# Mutating a minibinder against a ricin-type lectin domain

The target was a ricin-type beta-trefoil lectin domain protein from Gammaproteobacteria.

Target sequence: MIVLRSESSQCLKADKAVAGAKTFVAACDLDQALQRWLLQNSQIQLENTQLCLSVNEISDGQPAVLSNCQKSPKQRWIYRNHSFIVGELALDFTDFPDPIAVFEYHGRANQRWEPLSQLKKLVT

Starting binder sequence: RTRTIRAKANKRARNRRALRRLLRRVLRAARRRARRNRLDDVRIGGFPDGDEVYVVFMVPESVSKDDFARIMGGKWVGRTLVIDID

The predicted pose of the binder on its target:
């Protein structure tokens, strides 16, 4: 699960398990396959798929979508300061019709995410 | 073709419920002001942070920043448009 810090009961979810599917936030539920993400190889991969969180272009307002996992800067994410960064842009929840997109990093609550699986690994 | 304009409301909320109401009020006002001025190609979204409400506009580059500020009832403070919400 990847939890939005501005709404701690809200988690990143894919619309469906297909290439081009959009993403959004929904009530956190570990039984929802579309909310289960693997953070590996600088990719955010939908569990049990070959689909990775991606943008079609690294530019402001581009929706975060699923695409086939491949070595591309457009699906290379760095987790820093509770934000997922692609290029110089952050994964961002803003109340648009397509609410998950990338925007210039600013570190406010709508760009801050907690990967639950990694938090569990860090708590010993 | 579009530019991102970052804005915030000139009001603060006292609690989480008031913050969500303020967000809805601010977005309705921004959308109304855009509609009244025939700005149909402006995308408008927002989010709360702390006790404040922020607004994100995706604006056609053909709309000048000064015209947009006037339409939204705001003034520039650095790179942020501060919008007057009644």
């Amino acid at each position: 699960m990847i939890v939005l810090r501005s709404e701690s009961s809200q988690c990143l979810k894919a619309d469906k398990a297909v290439a081009g599917a959009k993403t959004f936030v929904a009530a956190c539920d570990l039984d929802q396959a579309l909310q289960r993400w693997l953070l590996q190889n600088s990719q955010i991969q939908l569990e049990n798929t070959q689909l990775c969180l991606s943008v079609n272009e690294i530019s402001d307002g581009q929706p975060a979508v699923l695409s086939n996992c491949q070595k591309s800067p457009k699906q290379r994410w760095i987790y820093r300061n509770h934000s997922f960064i692609v290029g110089e842009l952050a994964l961002d929840f803003t109340d648009f019709p397509d609410p998950i997109a990338v925007f210039e990093y600013h570190g406010r609550a709508n760009q801050r995410w907690e990967p639950l699986s990694q938090l569990k690994k860090l708590v010993t | 073709r579009t530019r991102t304009i970052r804005a915030k409301a000139n009001k603060r909320a006292r609690n989480r419920r008031a913050l969500r109401r303020l967000l809805r009020r601010v977005l309705r006002a921004a959308r109304r002001r855009a509609r009244r001025n025939r700005l149909d190609d402006v995308r408008i979204g927002g989010f709360p942070d702390g006790d404040e409400v922020y607004v994100v506009f995706m604006v056609p580059e053909s709309v000048s920043k000064d015209d947009f500020a006037r339409i939204m009832g705001g003034k520039w403070v650095g790179r942020t448009l501060v919008i007057d919400i009644d």

All structures and outcomes described here were computed, and none was measured in an experiment.

## Step 1: R6H + V56I

R6H + V56I lowered predicted affinity relative to the starting design, the current lead. Binder position 6, on strand 1, only grazed the target with either side chain. On strand 3, V56 had rested against target T94, F96 and F103, but isoleucine lost T94. The salt bridge from binder D49 to target R108 also disappeared.

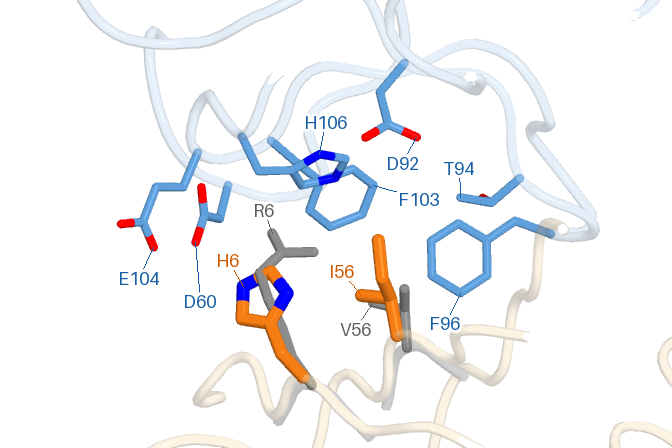
V56I and R6H near target T94, F96, F103 and H106, with old side chains gray, new ones orange and target residues blue. The close-ups each come from a single predicted structure, whose polar contacts are dashed; the text goes by what most predictions agree on, which may be fewer bonds.

## Step 2: R31M + R43Q + D49E

With R31M + R43Q + D49E, predicted affinity fell sharply, and the binder could not be placed reliably. Its R31 had brushed target D95, R43 had lain against target F96, and D49 had held target R108 and the A109 backbone. Any of the three mutations could have been responsible.

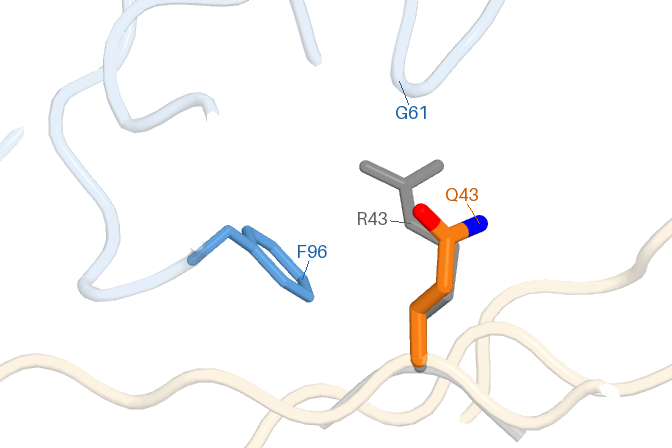
R43Q near target G61 and F96, with the variant laid onto the earlier pose.

## Step 3: R6H + N37A + V56I

The predicted effect of R6H + N37A + V56I was strongly negative. H6 remained peripheral, I56 kept only target F103, and binder R20 lost its salt bridge to target E7. N37A alone distinguished this variant from step 1, yet neither residue at this helix 1 position steadily touched the target, leaving the larger drop without a direct explanation.

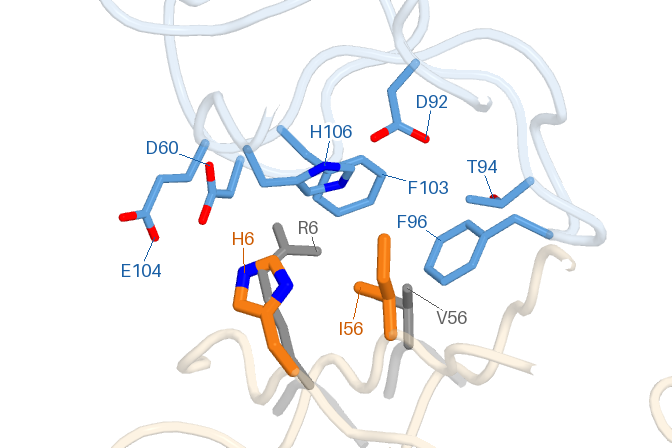
V56I and R6H near target T94, F96, F103 and H106.

## Step 4: T4A + D49E

T4A + D49E was predicted to impair binding severely, leaving no dependable pose. Alanine removed the hydroxyl from T4, which had hydrogen-bonded to target D60 and touched F103. Glutamate kept the charge of binder D49 but added length, perhaps too much for its place beside target R108.

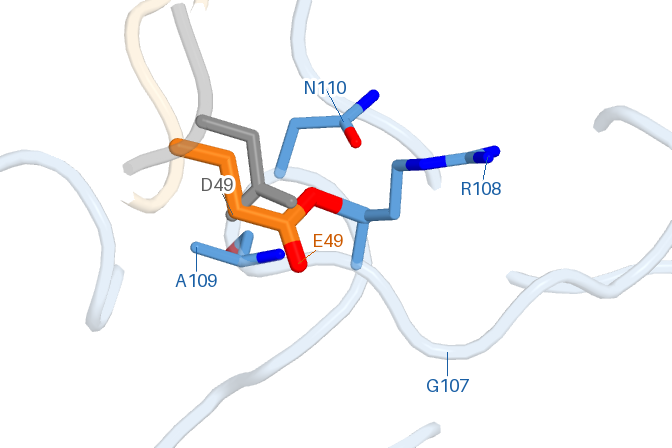
D49E near target R108, A109 and N110.

## Step 5: F47Y + P48K + K65P

Predicted affinity rose with F47Y + P48K + K65P, and this variant became the current lead. On binder strand 2, Y47 kept phenylalanine's packing against target R108 and N110, while adding contact with H106 and hydrogen bonds to H106 and R108. P48 had only skimmed target A109, whereas K48 formed a salt bridge with target E7. Position 65, in helix 2, stayed off the interface.

Binder R16 and R20 lost their salt bridges to E7, and binder D49 lost its bridge to R108. The new polar contacts plausibly outweighed these losses, though no mutation was tested alone.

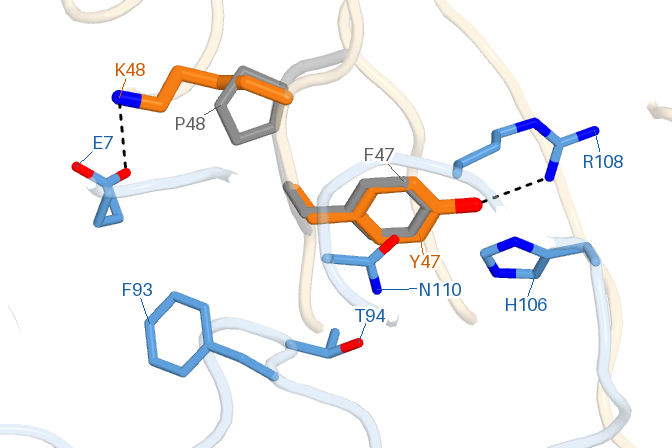
F47Y and P48K near target E7, H106, R108 and N110.

## Step 6: L27F + G45H

L27F + G45H greatly decreased predicted affinity, and the binding mode became uncertain. L27, in helix 1, had leaned on target D95, while G45, on strand 2, lay just off target T94, D95 and F96. Both mutations added bulk, possibly crowding the backbone hydrogen bond between binder G46 and D95.

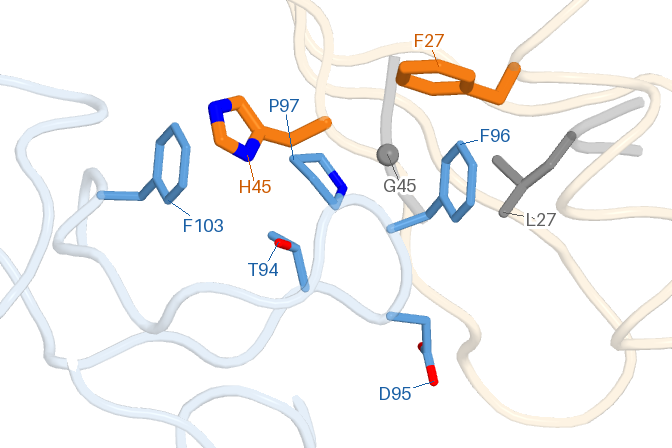
G45H and L27F near target T94, D95 and F96.

## Step 7: Y47F + D49N

For Y47F + D49N, the predicted effect was large and negative, with no trustworthy pose. Y47 lost the hydroxyl available for bonding to target H106 and R108, and D49 lost its charge beside R108. Since the starting design had docked with F47, the reversion alone may not explain this.

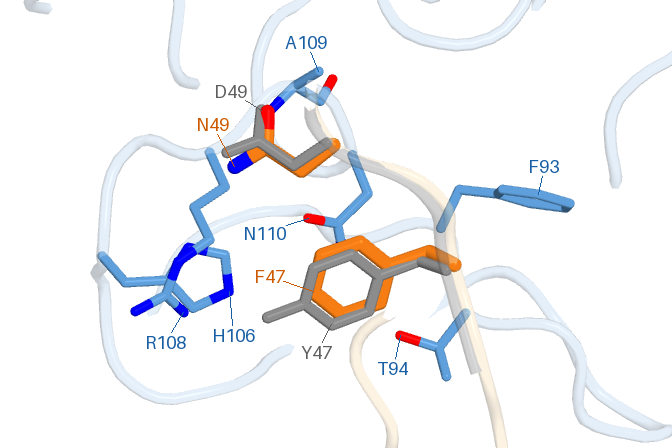
Y47F and D49N near target H106, R108 and A109, overlaid on the earlier pose.

## Step 8: Y47Q

Y47Q alone made predicted affinity fall steeply and left the binder's placement unresolved. Glutamine can form hydrogen bonds but lacks the flat ring that had nestled against target H106, R108 and N110, suggesting that polarity was not enough here.

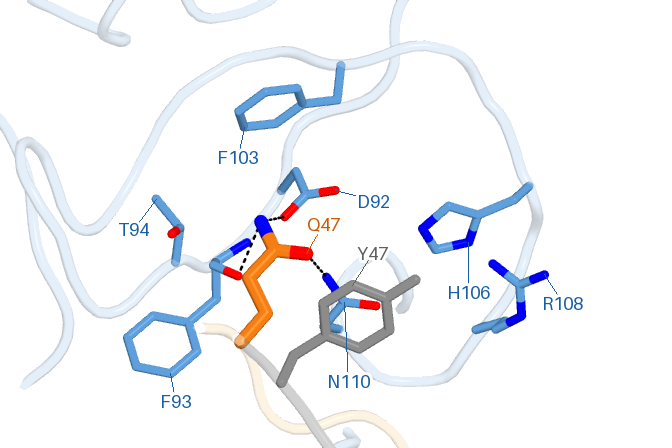
Y47Q near target H106, R108 and N110.

## Step 9: T4P + R6Y

T4P + R6Y was predicted to improve binding, and both strand 1 mutations entered the current lead. P4 traded threonine's hydrogen bond to target D60 for packing against it, and still touched target F103. Y6 lay against target H106, as R6 had in the previous lead. Binder Y47 gained target T94, while binder V56 lost F103. The two rings may have fitted this edge more snugly, but their contributions could not be separated.

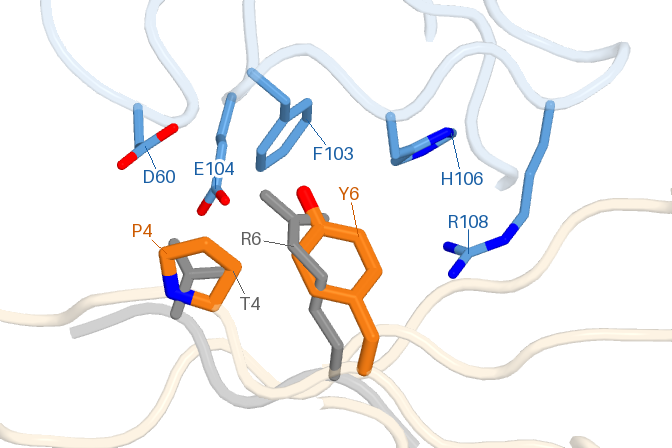
R6Y and T4P near target D60, F103 and H106.

## Step 10: Y47R

Predicted affinity decreased sharply with Y47R, and no convincing pose emerged. Tyrosine had touched target T94, H106, R108 and N110. Arginine removed the ring and brought a positive charge toward R108, probably a poor match on both grounds.

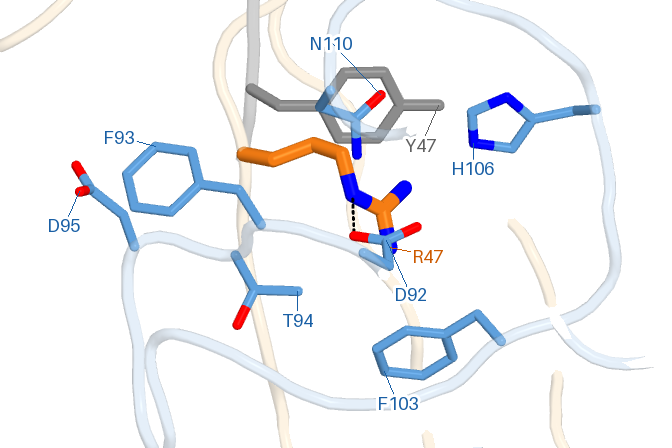
Y47R near target T94, H106 and N110.

## Step 11: Y6H + D49Q + Y54A

Y6H + D49Q + Y54A had a strongly negative predicted effect. Q49 still touched target R108 but lost the hydrogen bond to the A109 backbone. On strand 3, A54 gave up tyrosine's contact with R108. Binder positions 6 and 47 both lost target H106, so the grip on this loop loosened at several points.

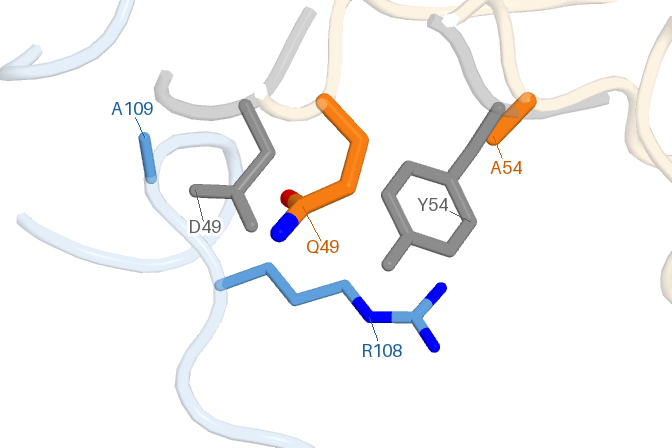
D49Q and Y54A near target R108 and A109.

## Step 12: G45E

G45E was predicted to weaken binding greatly, and the complex could not be modelled with confidence. Glycine had sat close to target T94, D95 and F96. Glutamate likely needed more room than was available, and its charge may also have repelled D95.

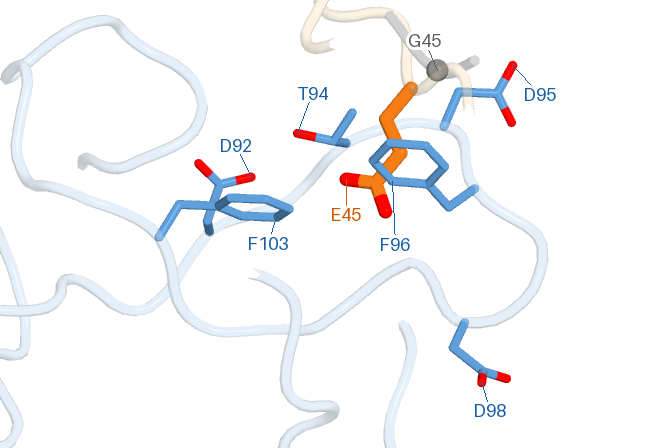
G45E near target D92, T94, D95 and F96, superposed on the earlier pose.

## Step 13: R79Y + T80Y

Predicted affinity fell heavily with R79Y + T80Y, and the pose became unreliable. R79, in a binder loop, had formed a salt bridge with target E104, which tyrosine could not replace. T80, on strand 5, had hardly reached target R108. Lost charge or added bulk could have been the cause.

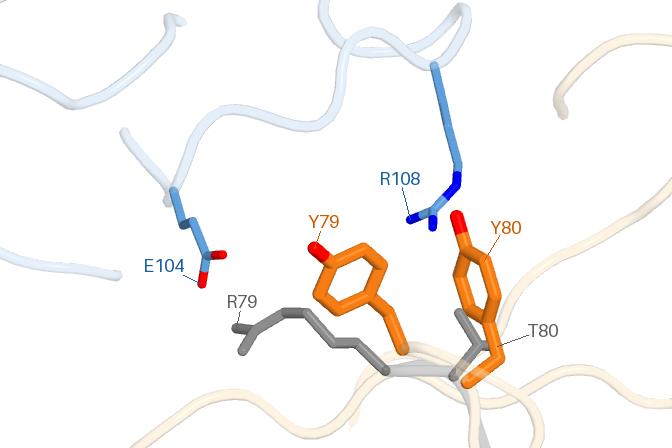
R79Y and T80Y near target E104 and R108, laid onto the earlier pose.

## Step 14: L27P

The predicted effect of L27P was negative. Proline lost leucine's contact with target D95 and may have distorted helix 1, since it cannot donate a helical backbone hydrogen bond. Renewed contact between binder R43 and target F96 did not compensate.

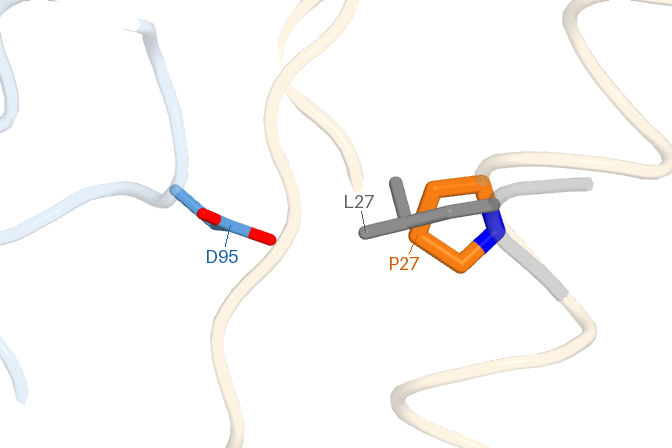
L27P near target D95.

## Step 15: G45Y

G45Y greatly reduced predicted affinity. The binder shifted, and Y45 met target V3, R5 and E114, away from glycine's former neighbours. Binder P4, Y6 and L27 lost target F103, H106 and D95, respectively. Together with G45E and the variant carrying G45H, this suggested that the original pose had little room at position 45.

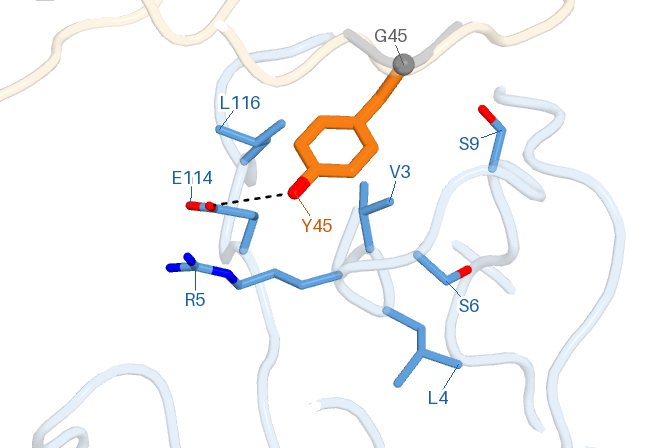
G45Y near target V3, R5 and E114, with the old binder laid onto the new pose.

## Step 16: Y6H + M58V

Y6H + M58V was predicted to impair binding. H6 only grazed target H106, where tyrosine had made firm contact. On strand 3, M58 had spanned target F96 and F103, but the shorter valine reached only F103. Binder R43 and V56 picked up F96 and F103, respectively, while binder L27 lost target D95.

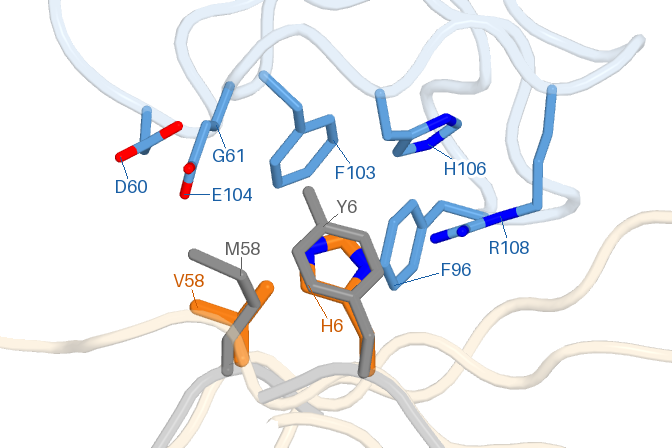
M58V and Y6H near target F96, F103 and H106.

## Step 17: P4T + R16H + M58W

With P4T + R16H + M58W, predicted affinity dropped steeply and the docking was uncertain. P4 had touched target D60 and F103, and helix 1 residue R16 had bonded to target E7 and the S6 backbone. Histidine's shorter reach, or tryptophan's bulk against target F96 and F103, may have contributed.

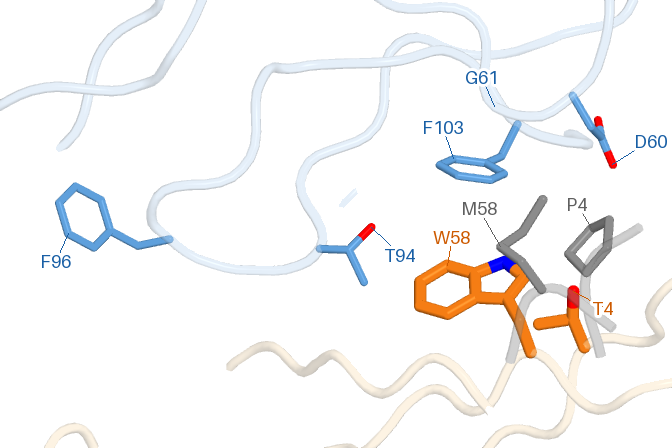
M58W and P4T near target D60, F96 and F103.

## Step 18: P4L

P4L caused a large decrease in predicted affinity. Leucine kept target D60 and F103 and also reached E104, whose salt bridge with binder R79 vanished. Binder R31 gained a hydrogen bond to the target D95 backbone. The contacts did not clearly account for so large a drop.

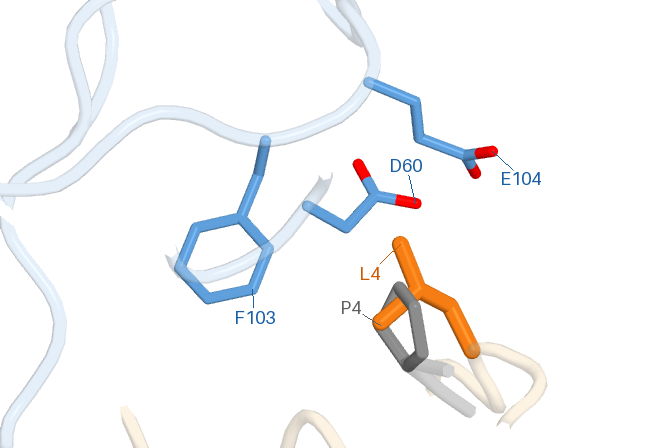
P4L near target D60, F103 and E104.

## Step 19: V56K

Predicted affinity increased with V56K, which joined the current lead. Valine had touched target T94 and F96. Lysine kept both, added F103, hydrogen-bonded to T94 and formed a salt bridge with target D92. Its long hydrocarbon stem apparently suited the aromatic patch while delivering a charge to the acid beyond. This came despite binder P4, L27 and Y47 losing target D60, D95 and T94, respectively.

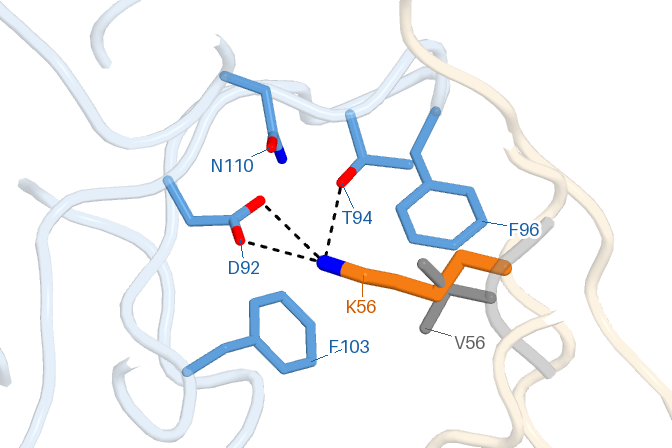
V56K near target D92, T94, F96 and F103.

## The resulting design

The best design carried T4P + R6Y + F47Y + P48K + V56K + K65P. Its interface was modelled confidently, and its predicted affinity was far above that of the start.

Final binder sequence: RTRPIYAKANKRARNRRALRRLLRRVLRAARRRARRNRLDDVRIGGYKDGDEVYVKFMVPESVSPDDFARIMGGKWVGRTLVIDID

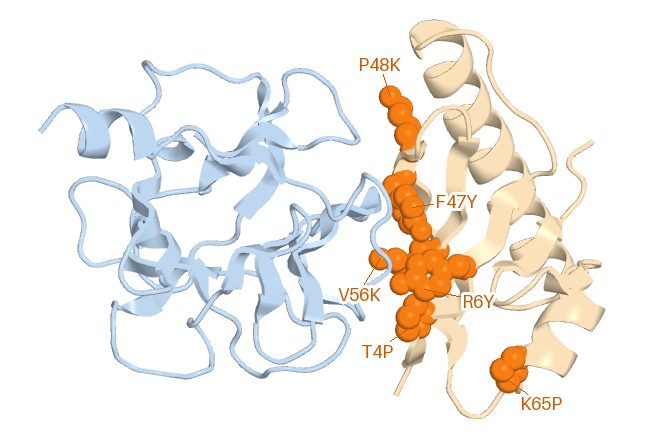
The final complex, with the target pale blue, the binder pale orange and side chains that differ from the start as orange spheres.

## What the target wanted from a binder

The predictions favored a backbone hydrogen bond from binder G46 to target D95, with glycine kept at position 45. Around target R108, they favored tyrosine at binder position 47, supported by D49 and Y54. Target F96 and F103 suited the long, flexible binder side chains K56 and M58, flanked by P4 and R43, with K56 also pairing with target D92. At the edges, binder Y6 met target H106, while K48 and R16 engaged target E7 and S8.

The predictions disfavored bulk at binder position 45, glutamine or arginine at 47, leucine at 4 and proline at 27. Every variant that replaced D49 or M58, or introduced H6, also fared worse, although those mutations always came with others.